Target, the chromosomal replication initiator DnaA C-terminal domain-containing protein of a Pseudonocardiales bacterium: MSNSSSPYAPRRRLRSSLRQIQELVADYYALGPGELLGRSRTRELSAARHLAIYLAHEITGASLRALGEAFQRDHTTVLYALRRVSADLGRDPCAVAALETLRRQLETAQQPSEENQLVQLHPMEGGS

Starting nanobody, numbered sequentially along the chain: QVKLEESGGGLVQAGRSLRLSCAASEHLDSFFKVGWFRQAPGKERESVAVIIPSIDSTSYADSVKGRFTISRDNAKKTLYLQMNSLKPEDTAVYYCAARPAGSFSFTSWGQGTQVTVSS

Every structure and binding effect described here is a computational prediction, not a measurement.

## Variant 1: R99W, G102W

These CDR3 substitutions are strongly disfavored by the calculation. In the starting design, our first reference, R99 forms a salt bridge with target E58, and G102 hydrogen-bonds backbone to backbone with target E58 and I59. The variant has no reliable placement, perhaps through lost charge pairing, crowding by tryptophan, or both.

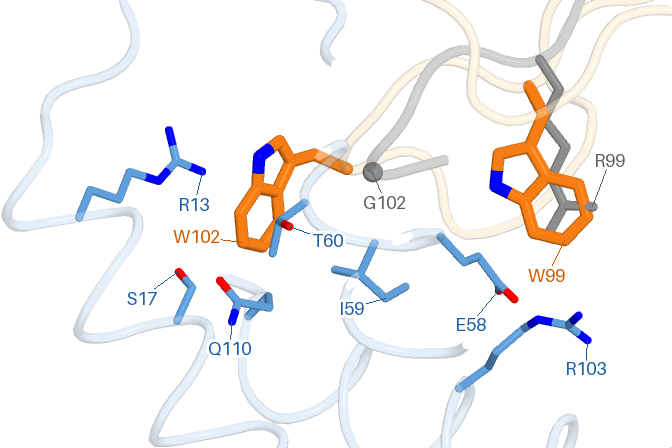
R99W and G102W near target E58, I59 and R103, with old side chains gray, new ones orange and target residues blue. Dashes in these pictures mark polar contacts in a single prediction; a bond that most other predictions lack is treated as absent in the text.

## Variant 2: S57Y, R99T

Predicted binding is reduced. CDR2 residue S57 loses the hydroxyl position from which it hydrogen-bonds to target S86, and threonine at 99 cannot form a salt bridge with target E58. The modelled complex is uncertain, and either change could be responsible.

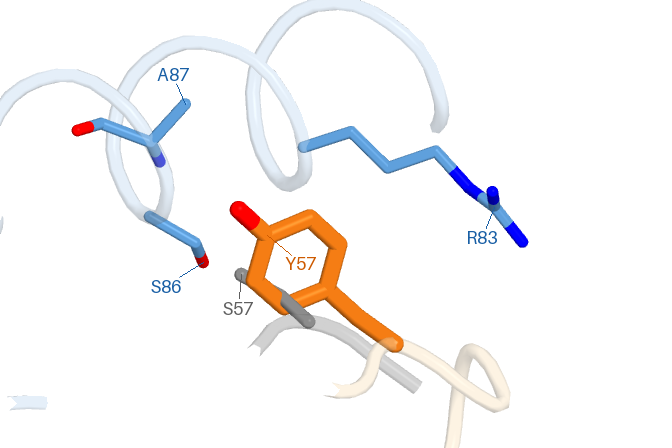
S57Y beside target R83, S86 and A87.

## Variant 3: I55S, R99D

This pair is much less likely to bind, by the model. I55 in CDR2 rests against target L79, L82 and R83, a largely nonpolar patch that serine would cover poorly. Aspartate at 99 would also bring a negative charge toward target E58. Both explanations are inferences, since no dependable pose emerges.

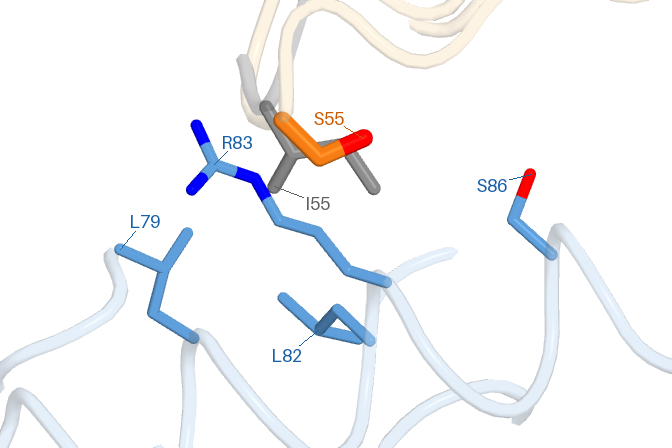
I55S, laid onto the reference pose, with target L79, L82 and R83.

## Variant 4: F32S, A101G

The substitutions are predicted to weaken binding sharply. F32 in CDR1 lies against target Y54, H57 and E58, while A101 in CDR3 only grazes target H57 through G61. The model cannot settle on a complex, possibly because serine gives up the ring's packing or glycine loosens the loop.

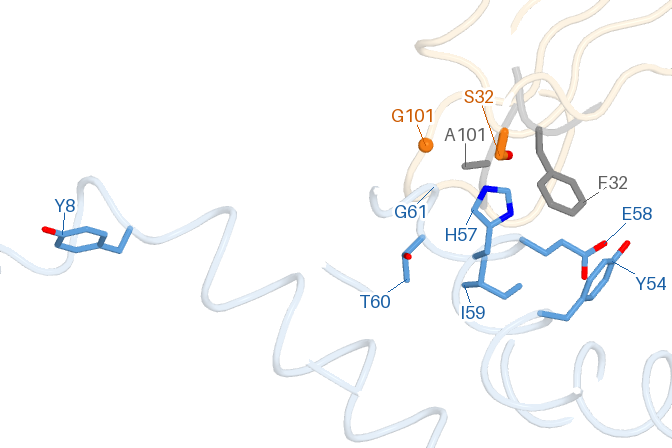
F32S and A101G near target Y54 and H57 through G61.

## Variant 5: S54T, A101P

The calculation favors this variant. In CDR2, threonine keeps serine's hydrogen bond to target H57 and adds packing against it, consistent with its extra methyl group. Proline turns alanine's glancing contact into packing with target T60 and G61, and may stiffen CDR3. The gain belongs to the pair, and this becomes the reference.

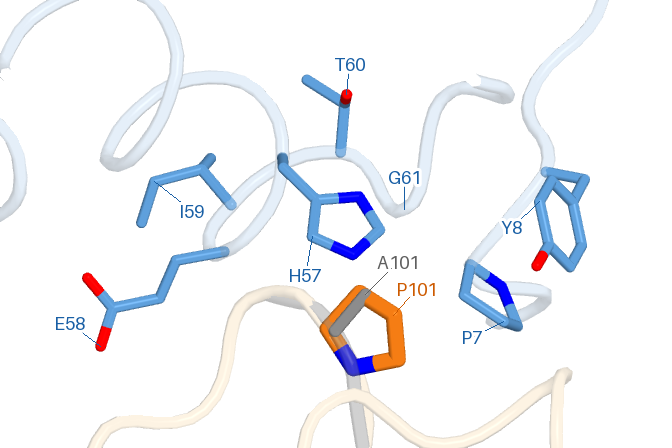
A101P beside target T60 and G61.

## Variant 6: P101L, G102H

Predicted binding is greatly reduced, and the pose becomes unreliable. Leucine removes the proline ring that meets target T60 and G61. Histidine adds bulk where the binder's backbone pairs with target E58 and I59. Either could disturb this close approach.

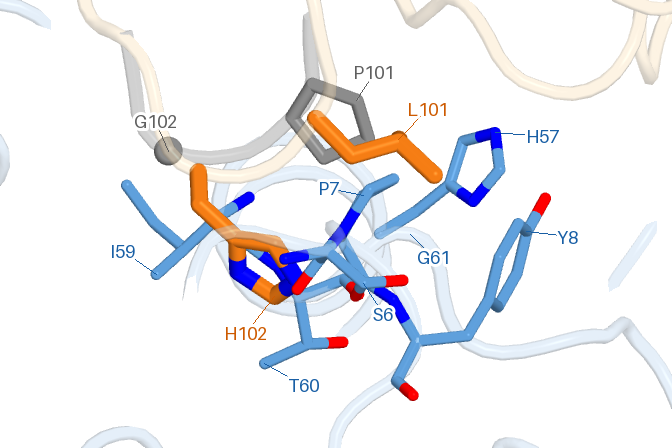
P101L and G102H, laid onto the reference pose, near target I59, T60 and G61.

## Variant 7: G102F

Alone, this substitution makes the nanobody far less likely to bind, by the model. No credible pose replaces the one in which glycine pairs with the backbone of target E58 and I59. There is probably too little room for a ring, which would also fit the tryptophan and histidine variants.

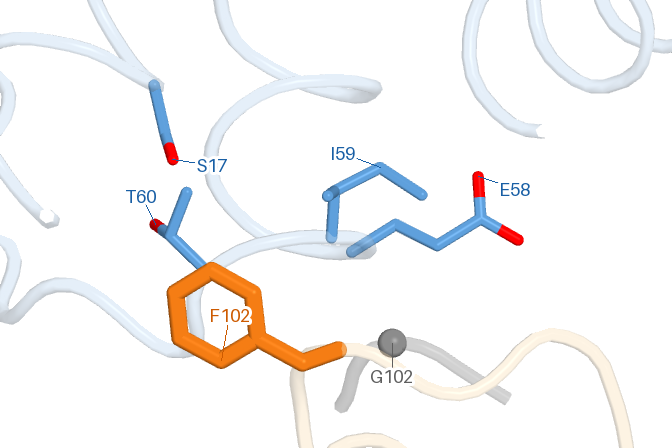
G102F near target E58, I59 and T60.

## Variant 8: D29L, S30T

The calculation strongly disfavors these CDR1 changes. Neither original residue holds a steady contact with the target, yet the variant cannot be placed with confidence. The contacts do not explain this result.

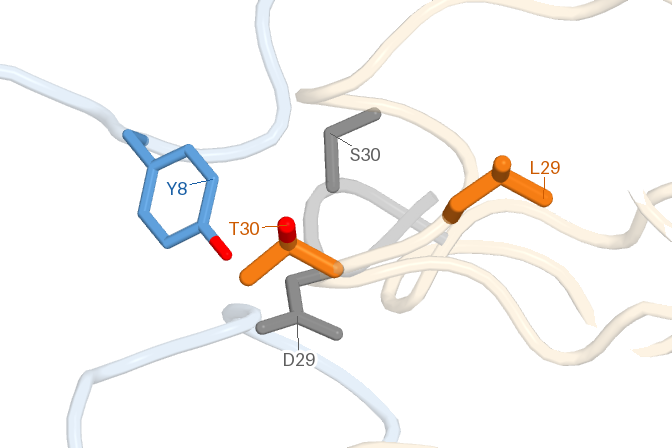
D29L and S30T, laid onto the reference pose, with target Y8.

## Variant 9: F32M, I52F

Predicted binding is essentially unchanged. Methionine covers target Y54, H57 and E58 as F32 does. In CDR2, F52 sits firmly against target Y54, H57 and S86, which isoleucine only brushes. Binder T54 gains contact with target L64, but binder S57 loses its hydrogen bond to target S86. Gains and losses may cancel, and the reference stays.

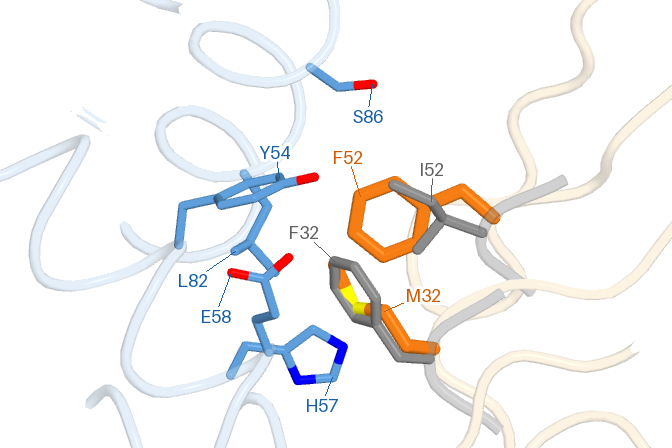
F32M and I52F with target Y54, H57, E58 and S86.

## Variant 10: S30L, S57F

This pair is predicted to strengthen binding. F57 trades serine's hydrogen bond to target S86 for a broader fit along helical target residues R83, S86 and A87. Position 30 has no steady contact before or after, so the ring is the likelier contributor, though it is not tested alone. Both substitutions enter the reference.

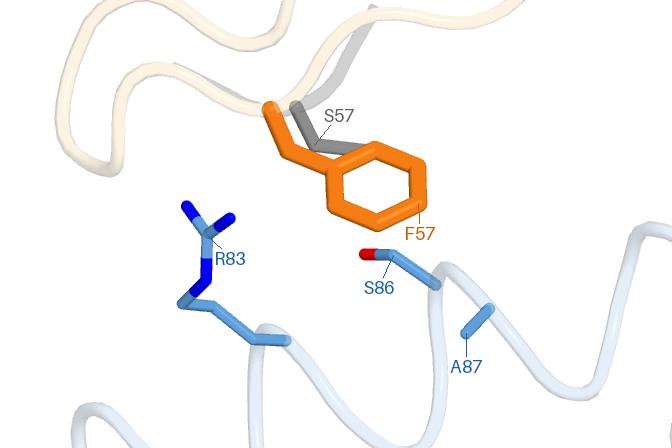
S57F against target R83, S86 and A87.

## Variant 11: S103H

With this CDR3 substitution, predicted binding is improved. Serine makes no lasting contact, whereas histidine lies against target R13. The pose shifts and more of the target's N-terminal loop engages: binder P101 forms a backbone hydrogen bond to R13, binder G102 pairs with the backbone of L14, and binder F104 meets the L14 side chain. Histidine seems to help hold this loop against CDR3, and the variant becomes the reference.

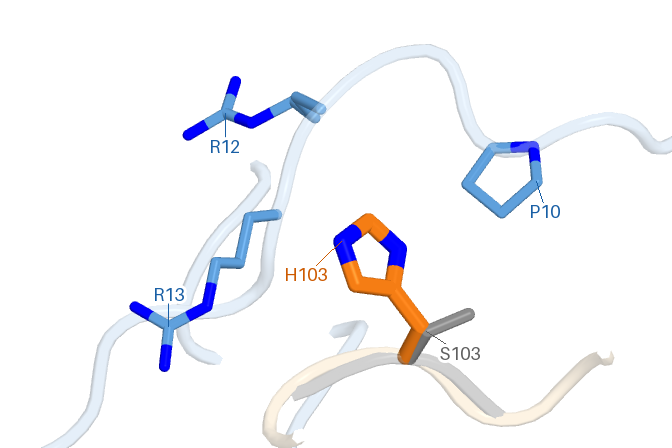
S103H with target P10, R12 and R13, the old binder laid onto the new pose.

## Variant 12: D56K, R99K

The variant is much less likely to bind, by the model. D56 in CDR2 makes a backbone hydrogen bond to target R83; lysine scarcely reaches that arginine and may be repelled by it. K99 keeps the salt bridge to target E58 and, like arginine, sits near the positive target R103. The pose moves, and CDR3 loses its hold on target R13 and the L14 backbone. Keeping the salt bridge is evidently not enough.

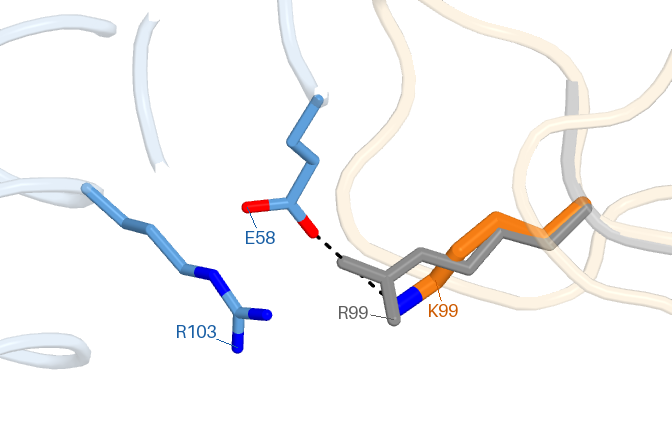
R99K between target E58 and R103, the old binder laid onto the new pose.

## Variant 13: P101A, F104N

These CDR3 changes are predicted to weaken binding greatly. F104 spans target L14, E58, I59, R103 and E107, while the smaller, polar asparagine only skims E107. Alanine loses proline's packing with target G61 and its backbone bond to target R13. In the shifted pose, binder T54, G102 and H103 also lose contacts.

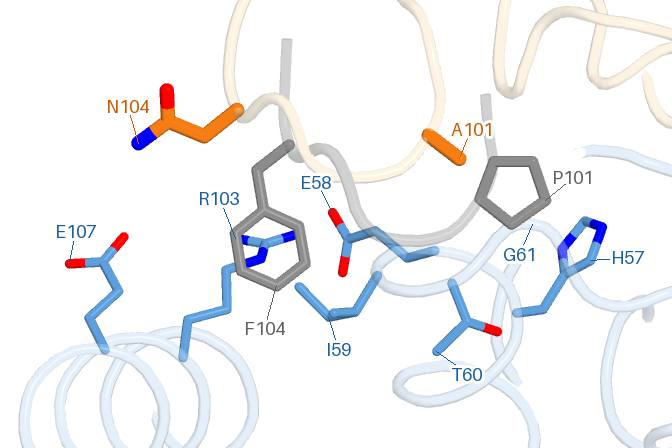
P101A and F104N near target I59, G61, R103 and E107.

## Variant 14: I52V

This small truncation is disfavored by the calculation. Isoleucine lightly contacts target Y54, H57 and S86; valine grazes only H57. The pose shifts, and framework residue W109 leaves target M1. Even loose filling here may help seat the binder, though the contacts explain the loss only partly.

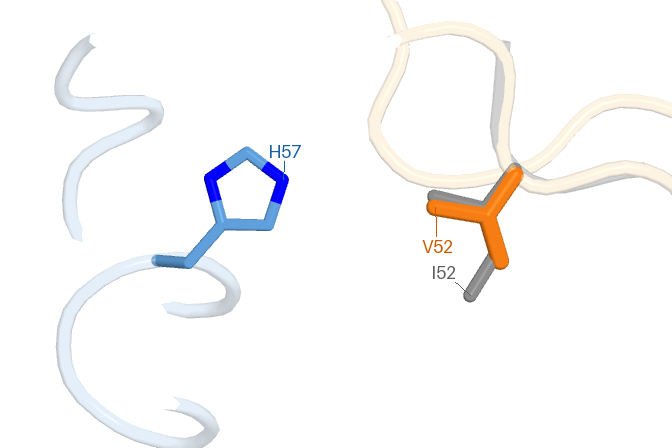
I52V near target H57, the old binder laid onto the new pose.

## Variant 15: F57A, F106L

Predicted binding is reduced by a wide margin. Alanine keeps only faint contact with target R83 and S86, and CDR3 position 106 has no steady contact either way. As the pose moves, binder I52 and R99 gain packing, but binder K33 nears the like-charged target R103, and backbone bonds to target R83, R13 and L14 disappear. Losing the ring at 57 is a plausible cause, although F106 could support the loop internally.

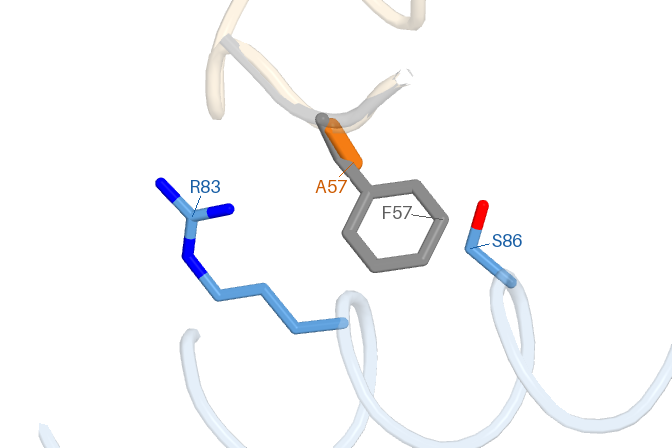
F57A with target R83 and S86, the old binder laid onto the new pose.

## Variant 16: G102N, T107V

The calculation disfavors this CDR3 pair. Asparagine keeps the backbone bonds to target E58 and I59 and adds packing with I59, so a modest side chain can fit. However, the pose shifts and CDR3 releases target R13 and L14, while valine loses threonine's contact with target P10. Either substitution could dislodge the target's loop.

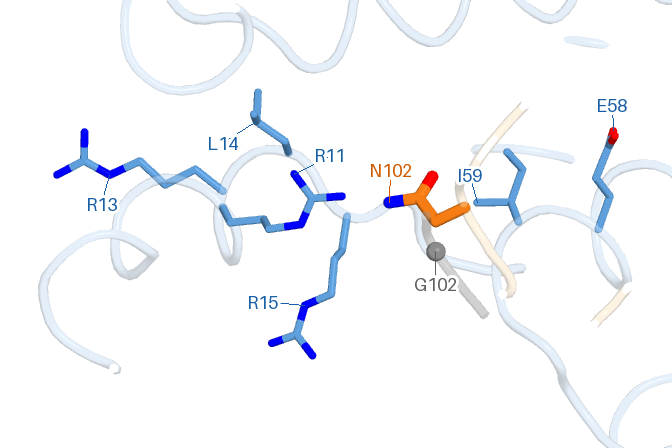
G102N among target R13, L14, E58 and I59.

## Variant 17: P101A

Restoring alanine is predicted to weaken binding. Packing with target G61 fades to a light touch, the pose shifts, and CDR3 again loses target R13 and L14. This isolates a benefit of proline, probably from shaping the loop. The drop is smaller than in variant 13, suggesting that F104N adds its own penalty there.

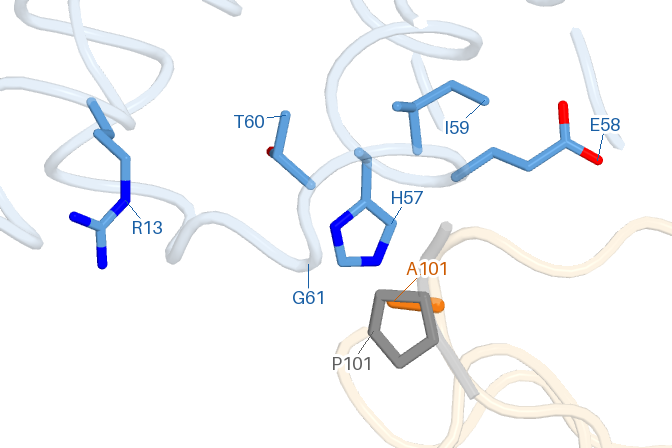
P101A near target R13, T60 and G61.

## Final design

The best design is variant 11, carrying S30L, S54T, S57F, A101P and S103H. It has a confidently modelled interface and is far more likely to bind than the start, by the model.

Final sequence: QVKLEESGGGLVQAGRSLRLSCAASEHLDLFFKVGWFRQAPGKERESVAVIIPTIDFTSYADSVKGRFTISRDNAKKTLYLQMNSLKPEDTAVYYCAARPPGHFSFTSWGQGTQVTVSS

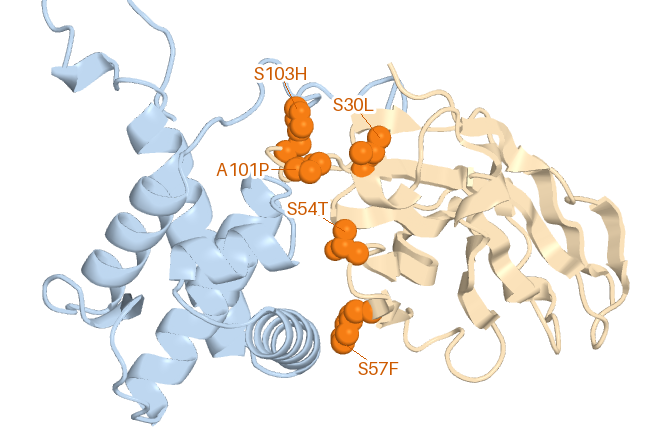
The final complex, with the target pale blue, the binder pale orange and the side chains that differ from the start as orange spheres.

## What the target wants

The predictions favor a CDR3 that pairs its backbone with target E58 and I59 while holding target R13 and L14. Proline at 101 and histidine at 103 have direct support, with glycine at 102 and phenylalanine at 104 completing the arrangement. Arginine at 99 supplies the salt bridge to target E58; every variant replacing it fares worse, though always with a second substitution.

Around target Y54 and H57, they favor a sizeable nonpolar side chain at binder 32, at least isoleucine's bulk at 52, and a hydrogen-bonding threonine at 54. Along the target helix from L79 to A87, the favored CDR2 offers hydrophobic I55 and aromatic F57, with D56 between them.

The predictions argue against rings at 102 and, less certainly, against small polar residues at 32, 55 or 104 and a positive charge at 56. They also caution against treating residues without steady contacts, such as binder D29, as free to change.